Mutating a nanobody against a UPF0102 protein

The target is UPF0102 protein FJZ97_07270 from Chloroflexota.

Target sequence: MSPPSLGAWGEARAREHLLAQGYTLLASNWRCREGELDLVAEIEGTLVFVEVKTRRSTAYGRPEEAISARKARHLVQAALSYLEASQVADRDWRVDVIAITAARGPRLVQLEHFVDALHGERA

Starting nanobody, numbered sequentially: QVQLQESGGGLVQAGGSLRLSCAASGNLSGFFGLGWYRQAPGKEREFVAGIVLGIPQYADSVKGRFTISRDNAKNTVYLQMNSLKPEDTAVYYCAAEDVSNDDPYWGQGTQVTVSS

Co-folded model of the target and the binder:
Amino acid sequence: MSPPSLGAWGEARAREHLLAQGYTLLASNWRCREGELDLVAEIEGTLVFVEVKTRRSTAYGRPEEAISARKARHLVQAALSYLEASQVADRDWRVDVIAITAARGPRLVQLEHFVDALHGERA
Amino acid sequence: QVQLQESGGGLVQAGGSLRLSCAASGNLSGFFGLGWYRQAPGKEREFVAGIVLGIPQYADSVKGRFTISRDNAKNTVYLQMNSLKPEDTAVYYCAAEDVSNDDPYWGQGTQVTVSS
Repeated sequence: MSPPSLGAWGEARAREHLLAQGYTLLASNWRCREGELDLVAEIEGTLVFVEVKTRRSTAYGRPEEAISARKARHLVQAALSYLEASQVADRDWRVDVIAITAARGPRLVQLEHFVDALHGERA
Repeated sequence: QVQLQESGGGLVQAGGSLRLSCAASGNLSGFFGLGWYRQAPGKEREFVAGIVLGIPQYADSVKGRFTISRDNAKNTVYLQMNSLKPEDTAVYYCAAEDVSNDDPYWGQGTQVTVSS
């Protein structure tokens, strides 16, 4: 049995974080024609679409890679498709980003939760 | 139906600083990015800096000299331009990225002129 990919490992860490912070998890890896949603969660009546970015730590570290405009467009399109498919189009919603840095093993080095990333807010 | 209001352009000596502002308003339900492009005479419009999903991005030519930031309450992005060079002379355009439109929504542009 192969070990999970770094991405799958990172998603597991993100799920643990969200649960510990009081979120309810609604879906993972939800797909539509326009894209994919890593995690869909809810807190206090707000739907939260979470993009999980996992990277490896190096001896010297690396800057956080930018999210391309094309990736961001597809993420927002997938979120809107989820709202329509789930008949909750009028519900409050936002997009969060969780950035995870892993060392060998893998081992969690850092988790940063950027709340409401569409509007540039940082947690 | 996104409206963009730009301000802050002008004439400045090399080595100086300017701060540009761009406020976005209207229907922002599909909005995912706000930023700046520039166009010098006879050249194509090029990316300068932007915020996409809360993450700042910079063209290589301006890294370390320009800083982009956002006022969450006002849907306003700012471009702090330091250590300006004559080659930074251009019309600077605010651009808004929204899923309702394949192309960015563009502001009217503001002239930045850097004299030697």

Every structure here, and every gain, loss or tie, is a computed estimate rather than a measurement.

Q: Binder F32 in CDR1 rests on the target's helical A69, A72 and R73, while N101 in CDR3 hydrogen-bonds to R73 through its backbone. What does F32E/N101Q do?

A: The modelled interface deteriorates sharply, and no reliable pose emerges. Glutamate may be a poor cover for two alanines, though N101Q could share the blame.

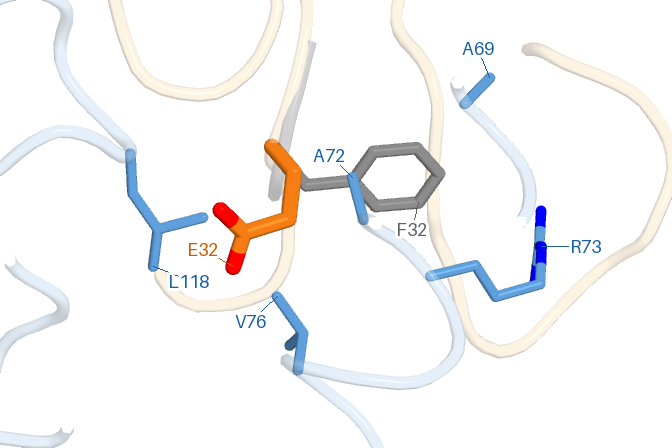
F32E on the earlier pose near target A69, A72 and R73, with the old side chain gray, the new one orange and target residues blue. Throughout, dashed lines are the polar contacts of just the one model drawn; the text goes by what most predictions agree on, which may be fewer bonds.

Q: Binder S29 in CDR1 grazes target W93, and V52 in CDR2 grazes I67, S68, A69 and A72. How does S29F/V52I fare?

A: Predicted affinity increases, making this the reference. F29 reaches target L80 and I52 settles against A69, so the extra nonpolar bulk probably fills loose spots.

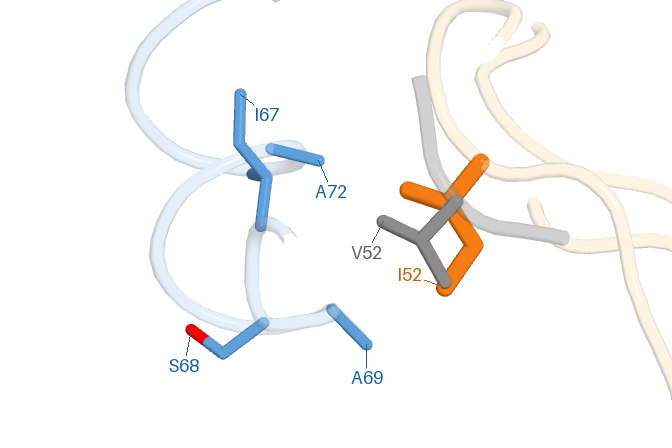
V52I beside target I67, S68, A69 and A72.

Q: Binder F31 in CDR1 brushes target L118 and H119, and L53 in CDR2 sits against I67, A72 and V95. What about F31L/L53W?

A: The pair is computed to be very unfavorable, leaving the pose uncertain. Tryptophan may crowd the leucine's site, but F31L is not tested separately.

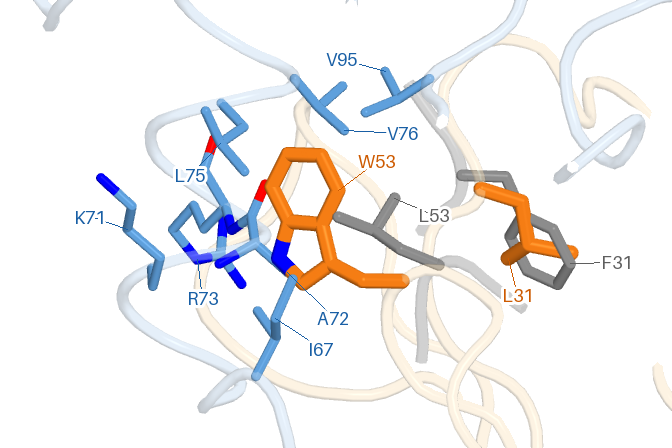
F31L/L53W on the earlier pose, near target I67, A72 and V95.

Q: The backbone of binder D98 in CDR3 hydrogen-bonds to target R73. Does D98E matter?

A: It is predicted to be harmful, and the binder cannot be placed with confidence. The charge is unchanged, so perhaps the longer side chain disturbs the loop.

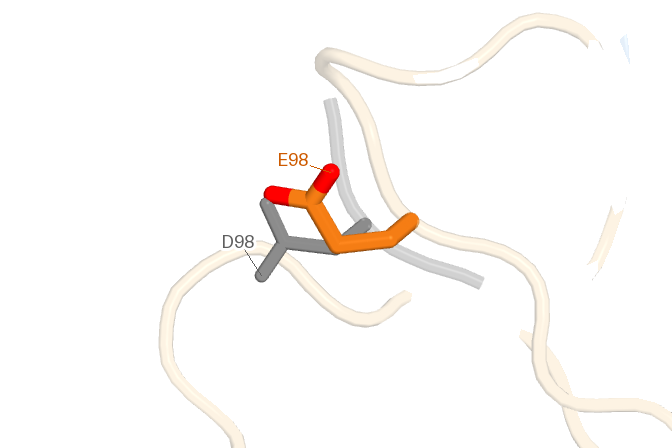
D98E, with no target residue close enough to draw.

Q: In CDR1, binder G30 just reaches target V76, and L34 has no consistent contact. What comes of G30L/L34M?

A: The modelled interface improves, and both mutations are kept. L30 lies against target W93, L118 and R122, while M34 still lacks a steady partner. Binder N72 gains a hydrogen bond to target H119, and binder V99 leaves Q77. Covering nonpolar surface with leucine is the likely benefit, although the mutations come together.

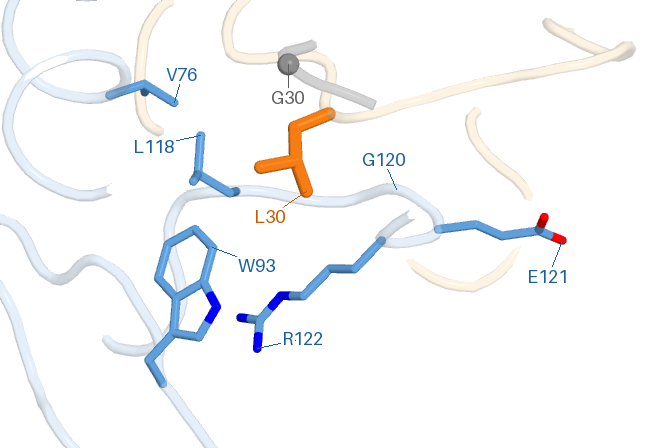
G30L near target W93, L118 and R122, with the old binder laid onto the new pose.

Q: In CDR3, binder V99 leans on target V76, and D102 skims R73. What is the effect of V99E/D102E?

A: This design is far inferior by the score and has no dependable pose. Setting a charge against a valine may be costly, though D102E could contribute too.

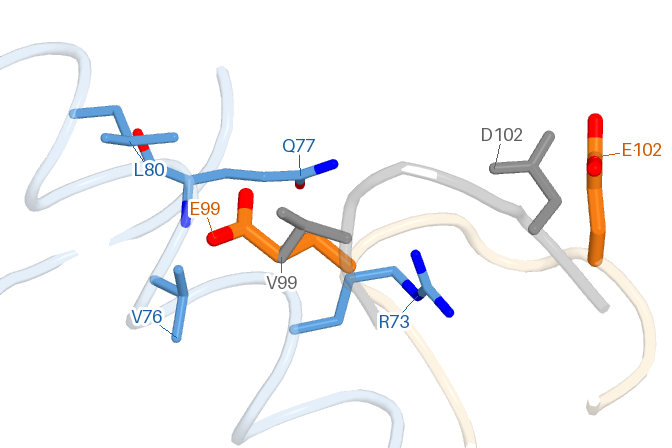
V99E/D102E on the earlier pose, near target R73 and V76.

Q: Binder L30 contacts target W93, L118 and R122, while G54 in CDR2 lightly touches F114 and A117. How does L30D/G54K compare?

A: Predicted affinity decreases steeply. D30 keeps target W93 and forms a salt bridge with R122, and K54 meets F114 and A117 and hydrogen-bonds to the backbone of V115 and D116. However, position 30 loses target L118, and binder N72 loses H119. The new bonds probably cannot repay the cost of bringing charges onto nonpolar surface.

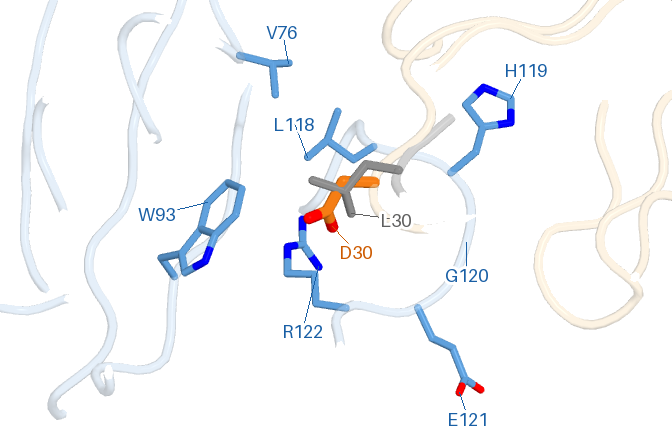
L30D near target W93, L118 and R122.

Q: Binder F29 now only brushes target G120 and E121, while L53 nestles among I67, A72, V97, A117 and L118. What happens with F29Y/L53A?

A: The pair is predicted to be very harmful, with no trustworthy pose. The likelier cause is L53A, since alanine would leave that hydrophobic site underfilled.

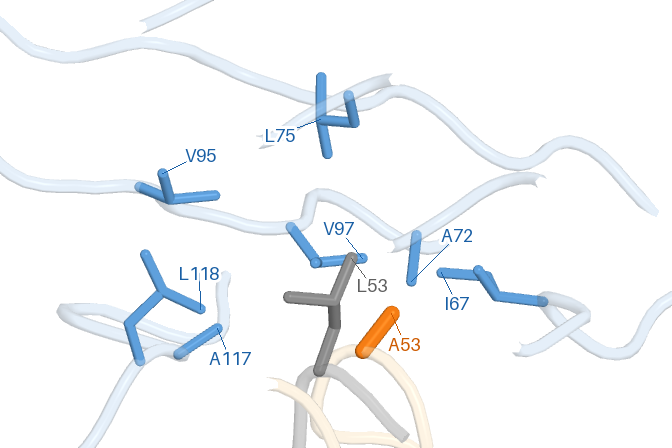
L53A on the earlier pose, among target I67, A72, V97, A117 and L118.

Q: Binder F31 still makes only glancing contact with target L118 and H119. What does F31I do by itself?

A: It is computed to be favorable and enters the reference. I31 packs against target H119, and their backbones hydrogen-bond. Binder L30 gains target L80, and binder R70 and V99 bond to A117 and R73 respectively, although binder L53 loses L118 and N72 loses H119. Isoleucine favors an extended backbone, which may help CDR1 line up with the target's tail.

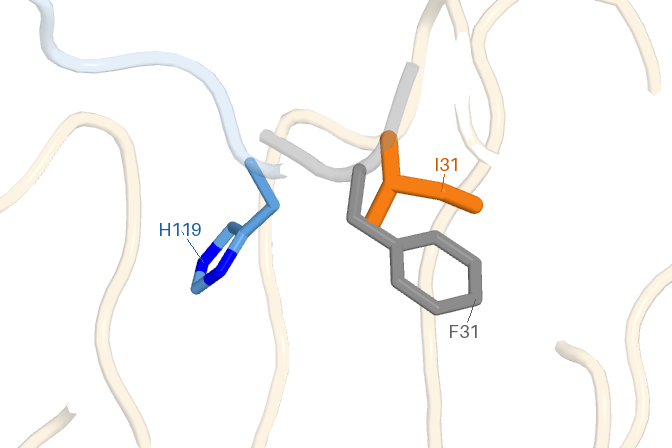
F31I beside target H119.

Q: Binder D98 retains its backbone bond to target R73, which D102 hardly touches. Where does D98S/D102P lead?

A: The design is superior by the score and becomes the reference. S98 and P102 meet R73 much as before, and binder V99 loses target Q77. The gains lie in CDR1, where binder L28 and L30 form backbone hydrogen bonds with target E121 and F29 packs against it. Local contacts do not explain this, nor say which mutation matters.

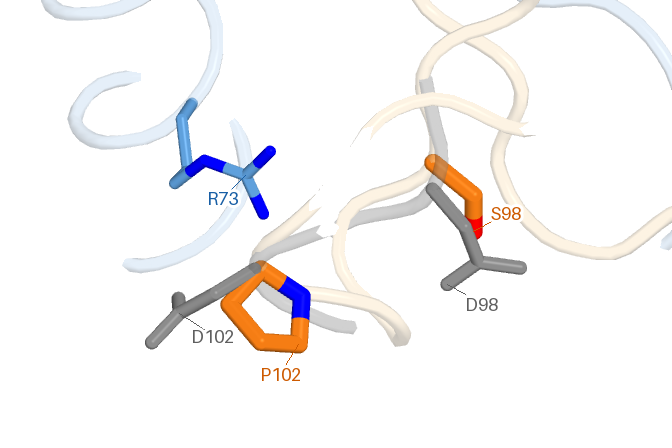
D98S/D102P near target R73.

Q: Binder F32 continues to cover target A69, A72 and R73. How does F32W perform?

A: Predicted affinity decreases greatly. W32 touches the same residues, and binder M34 and N72 gain target H119, but binder I52 loses A69 and binder E97 loses a salt bridge to R73. The larger ring may push its neighbors out of position.

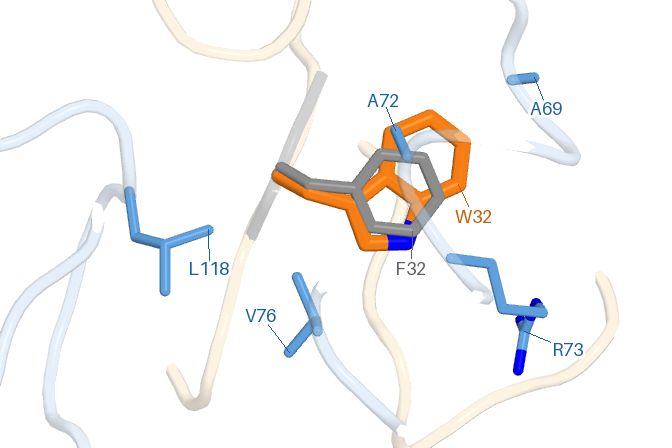
F32W against target A69, A72 and R73.

Q: Binder F29 lies along target E121, R122 and A123, and P102 grazes R73. What follows from F29Y/P102V?

A: The pair is predicted to be harmless but no help, so the reference stays. Y29 keeps target R122 and A123, and V102 remains marginal. Binder M34 gains target H119, while binder R70 loses its bond to H119 and E97 its bridge to R73. Both positions seem tolerant, which strengthens the earlier suspicion of L53A.

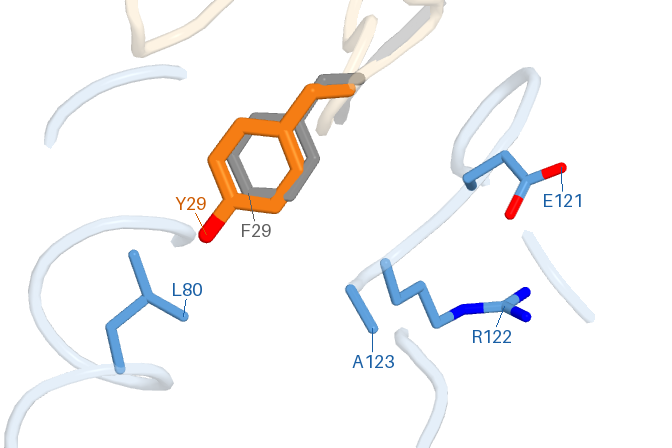
F29Y near target E121, R122 and A123.

Q: Binder G54 has only faint contact with target F114 and A117. What does G54A change?

A: The modelled interface improves, and the mutation is carried forward. A54 packs against both residues. Binder N72 picks up a hydrogen bond to target H119 as R70 gives one up, and binder E97 loses its bridge to R73. A methyl group plausibly fills the gap without the length or charge of the earlier lysine.

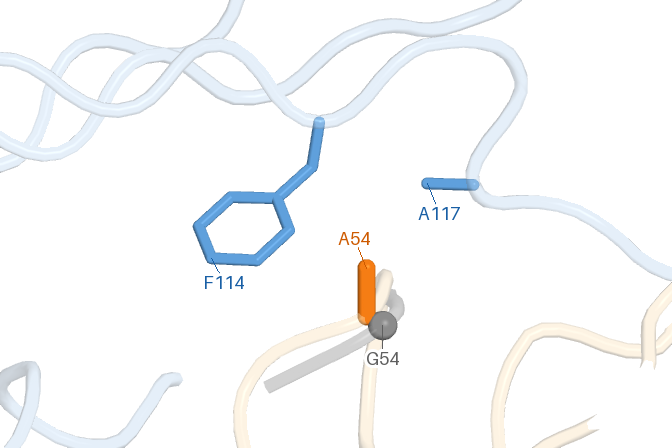
G54A beside target F114 and A117.

Q: Binder F29 touches target E121 and R122, and I52 spans I67, S68 and A69. How does F29Y/I52V turn out?

A: Predicted affinity is about level, and neither mutation is kept. Y29 shifts to target R122 and A123, V52 holds only I67, and binder V99 adds packing on R73. Isoleucine's extra reach appears dispensable here.

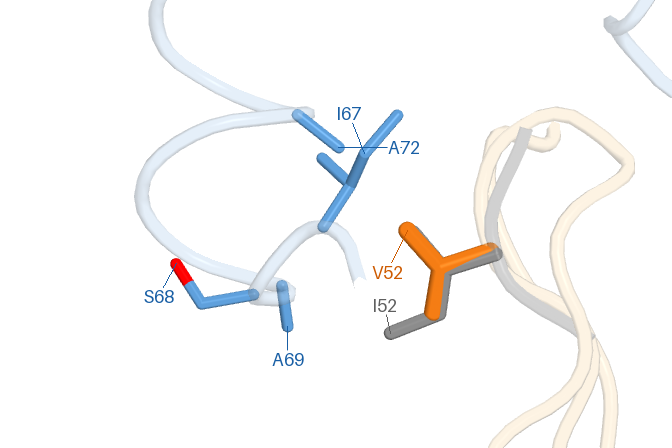
I52V near target I67, S68 and A69.

Q: With binder F32 still on target A69, A72 and R73, what does F32P do?

A: It is computed to be strongly unfavorable. P32 retains only target A72, and binder S98, V99 and N101 all lose their backbone bonds to R73. The phenyl ring may hold that arginine in place for CDR3, and proline may also distort CDR1.

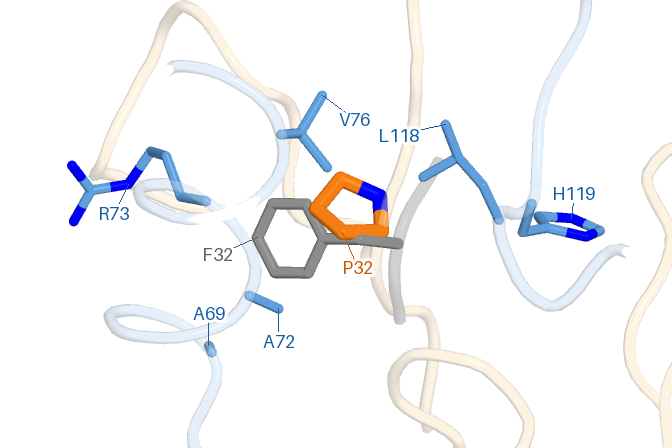
F32P near target A69, A72 and R73.

Q: Binder S98 hydrogen-bonds to target R73 through its backbone. What is the result of S98W?

A: The modelled interface deteriorates. W98 loses that bond and only skims R73, while binder V99 gains target Q77 and L30 loses R122. Together with D98E, this suggests the loop needs a short side chain here.

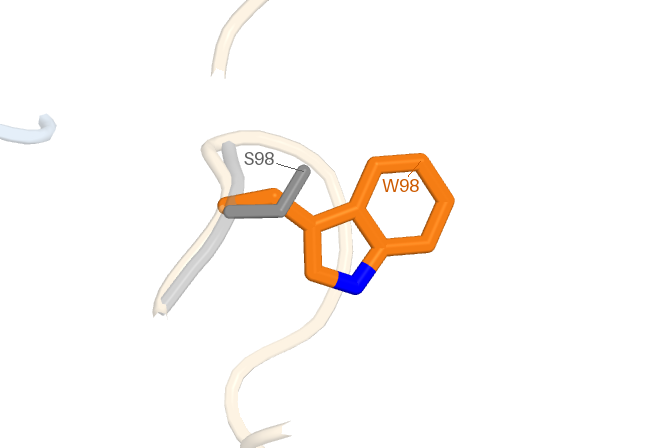
S98W, with no target residue near enough to show.

The best design is the reference reached with G54A, carrying S29F/G30L/F31I/L34M/V52I/G54A/D98S/D102P. It is far superior to the start by the score, and its interface is predicted with confidence.

Final sequence: QVQLQESGGGLVQAGGSLRLSCAASGNLFLIFGMGWYRQAPGKEREFVAGIILAIPQYADSVKGRFTISRDNAKNTVYLQMNSLKPEDTAVYYCAAESVSNPDPYWGQGTQVTVSS

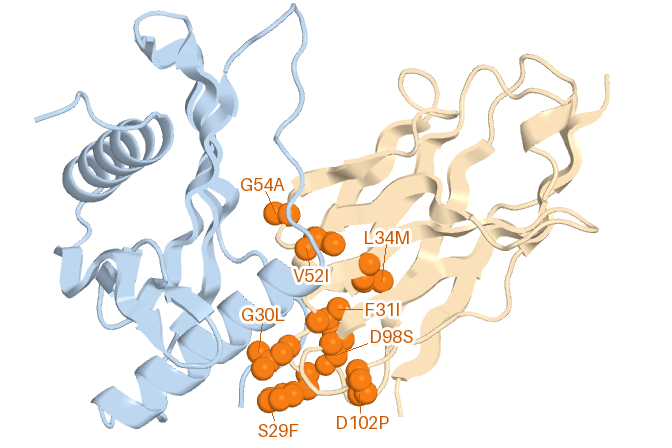
The final complex, with the target pale blue, the binder pale orange and side chains that differ from the start as orange spheres.

Against the target's helix, the predictions favor phenylalanine at binder position 32, covering A69, A72 and R73. Tryptophan and proline each do much worse there. CDR3 holds target R73 through the backbone of positions 98, 99 and 101, and does best with a small residue at 98 and valine retained at 99.

Along the target's tail, they favor isoleucine at binder 31 and backbone pairing of CDR1 with H119 and E121. Binder L30 adds hydrophobic packing on target V76, L80 and W93, while position 29 accepts phenylalanine or tyrosine. In CDR2, the preferred residues are leucine at 53 against target I67, A72, A117 and L118, alanine at 54 against F114 and A117, and isoleucine or valine at 52.

Overall, the predictions favor closely fitting nonpolar side chains supported by backbone hydrogen bonds. They argue against bulk at binder 98 and, on the evidence of paired mutations only, against resizing L53 or placing charges at 30, 32, 54 or 99.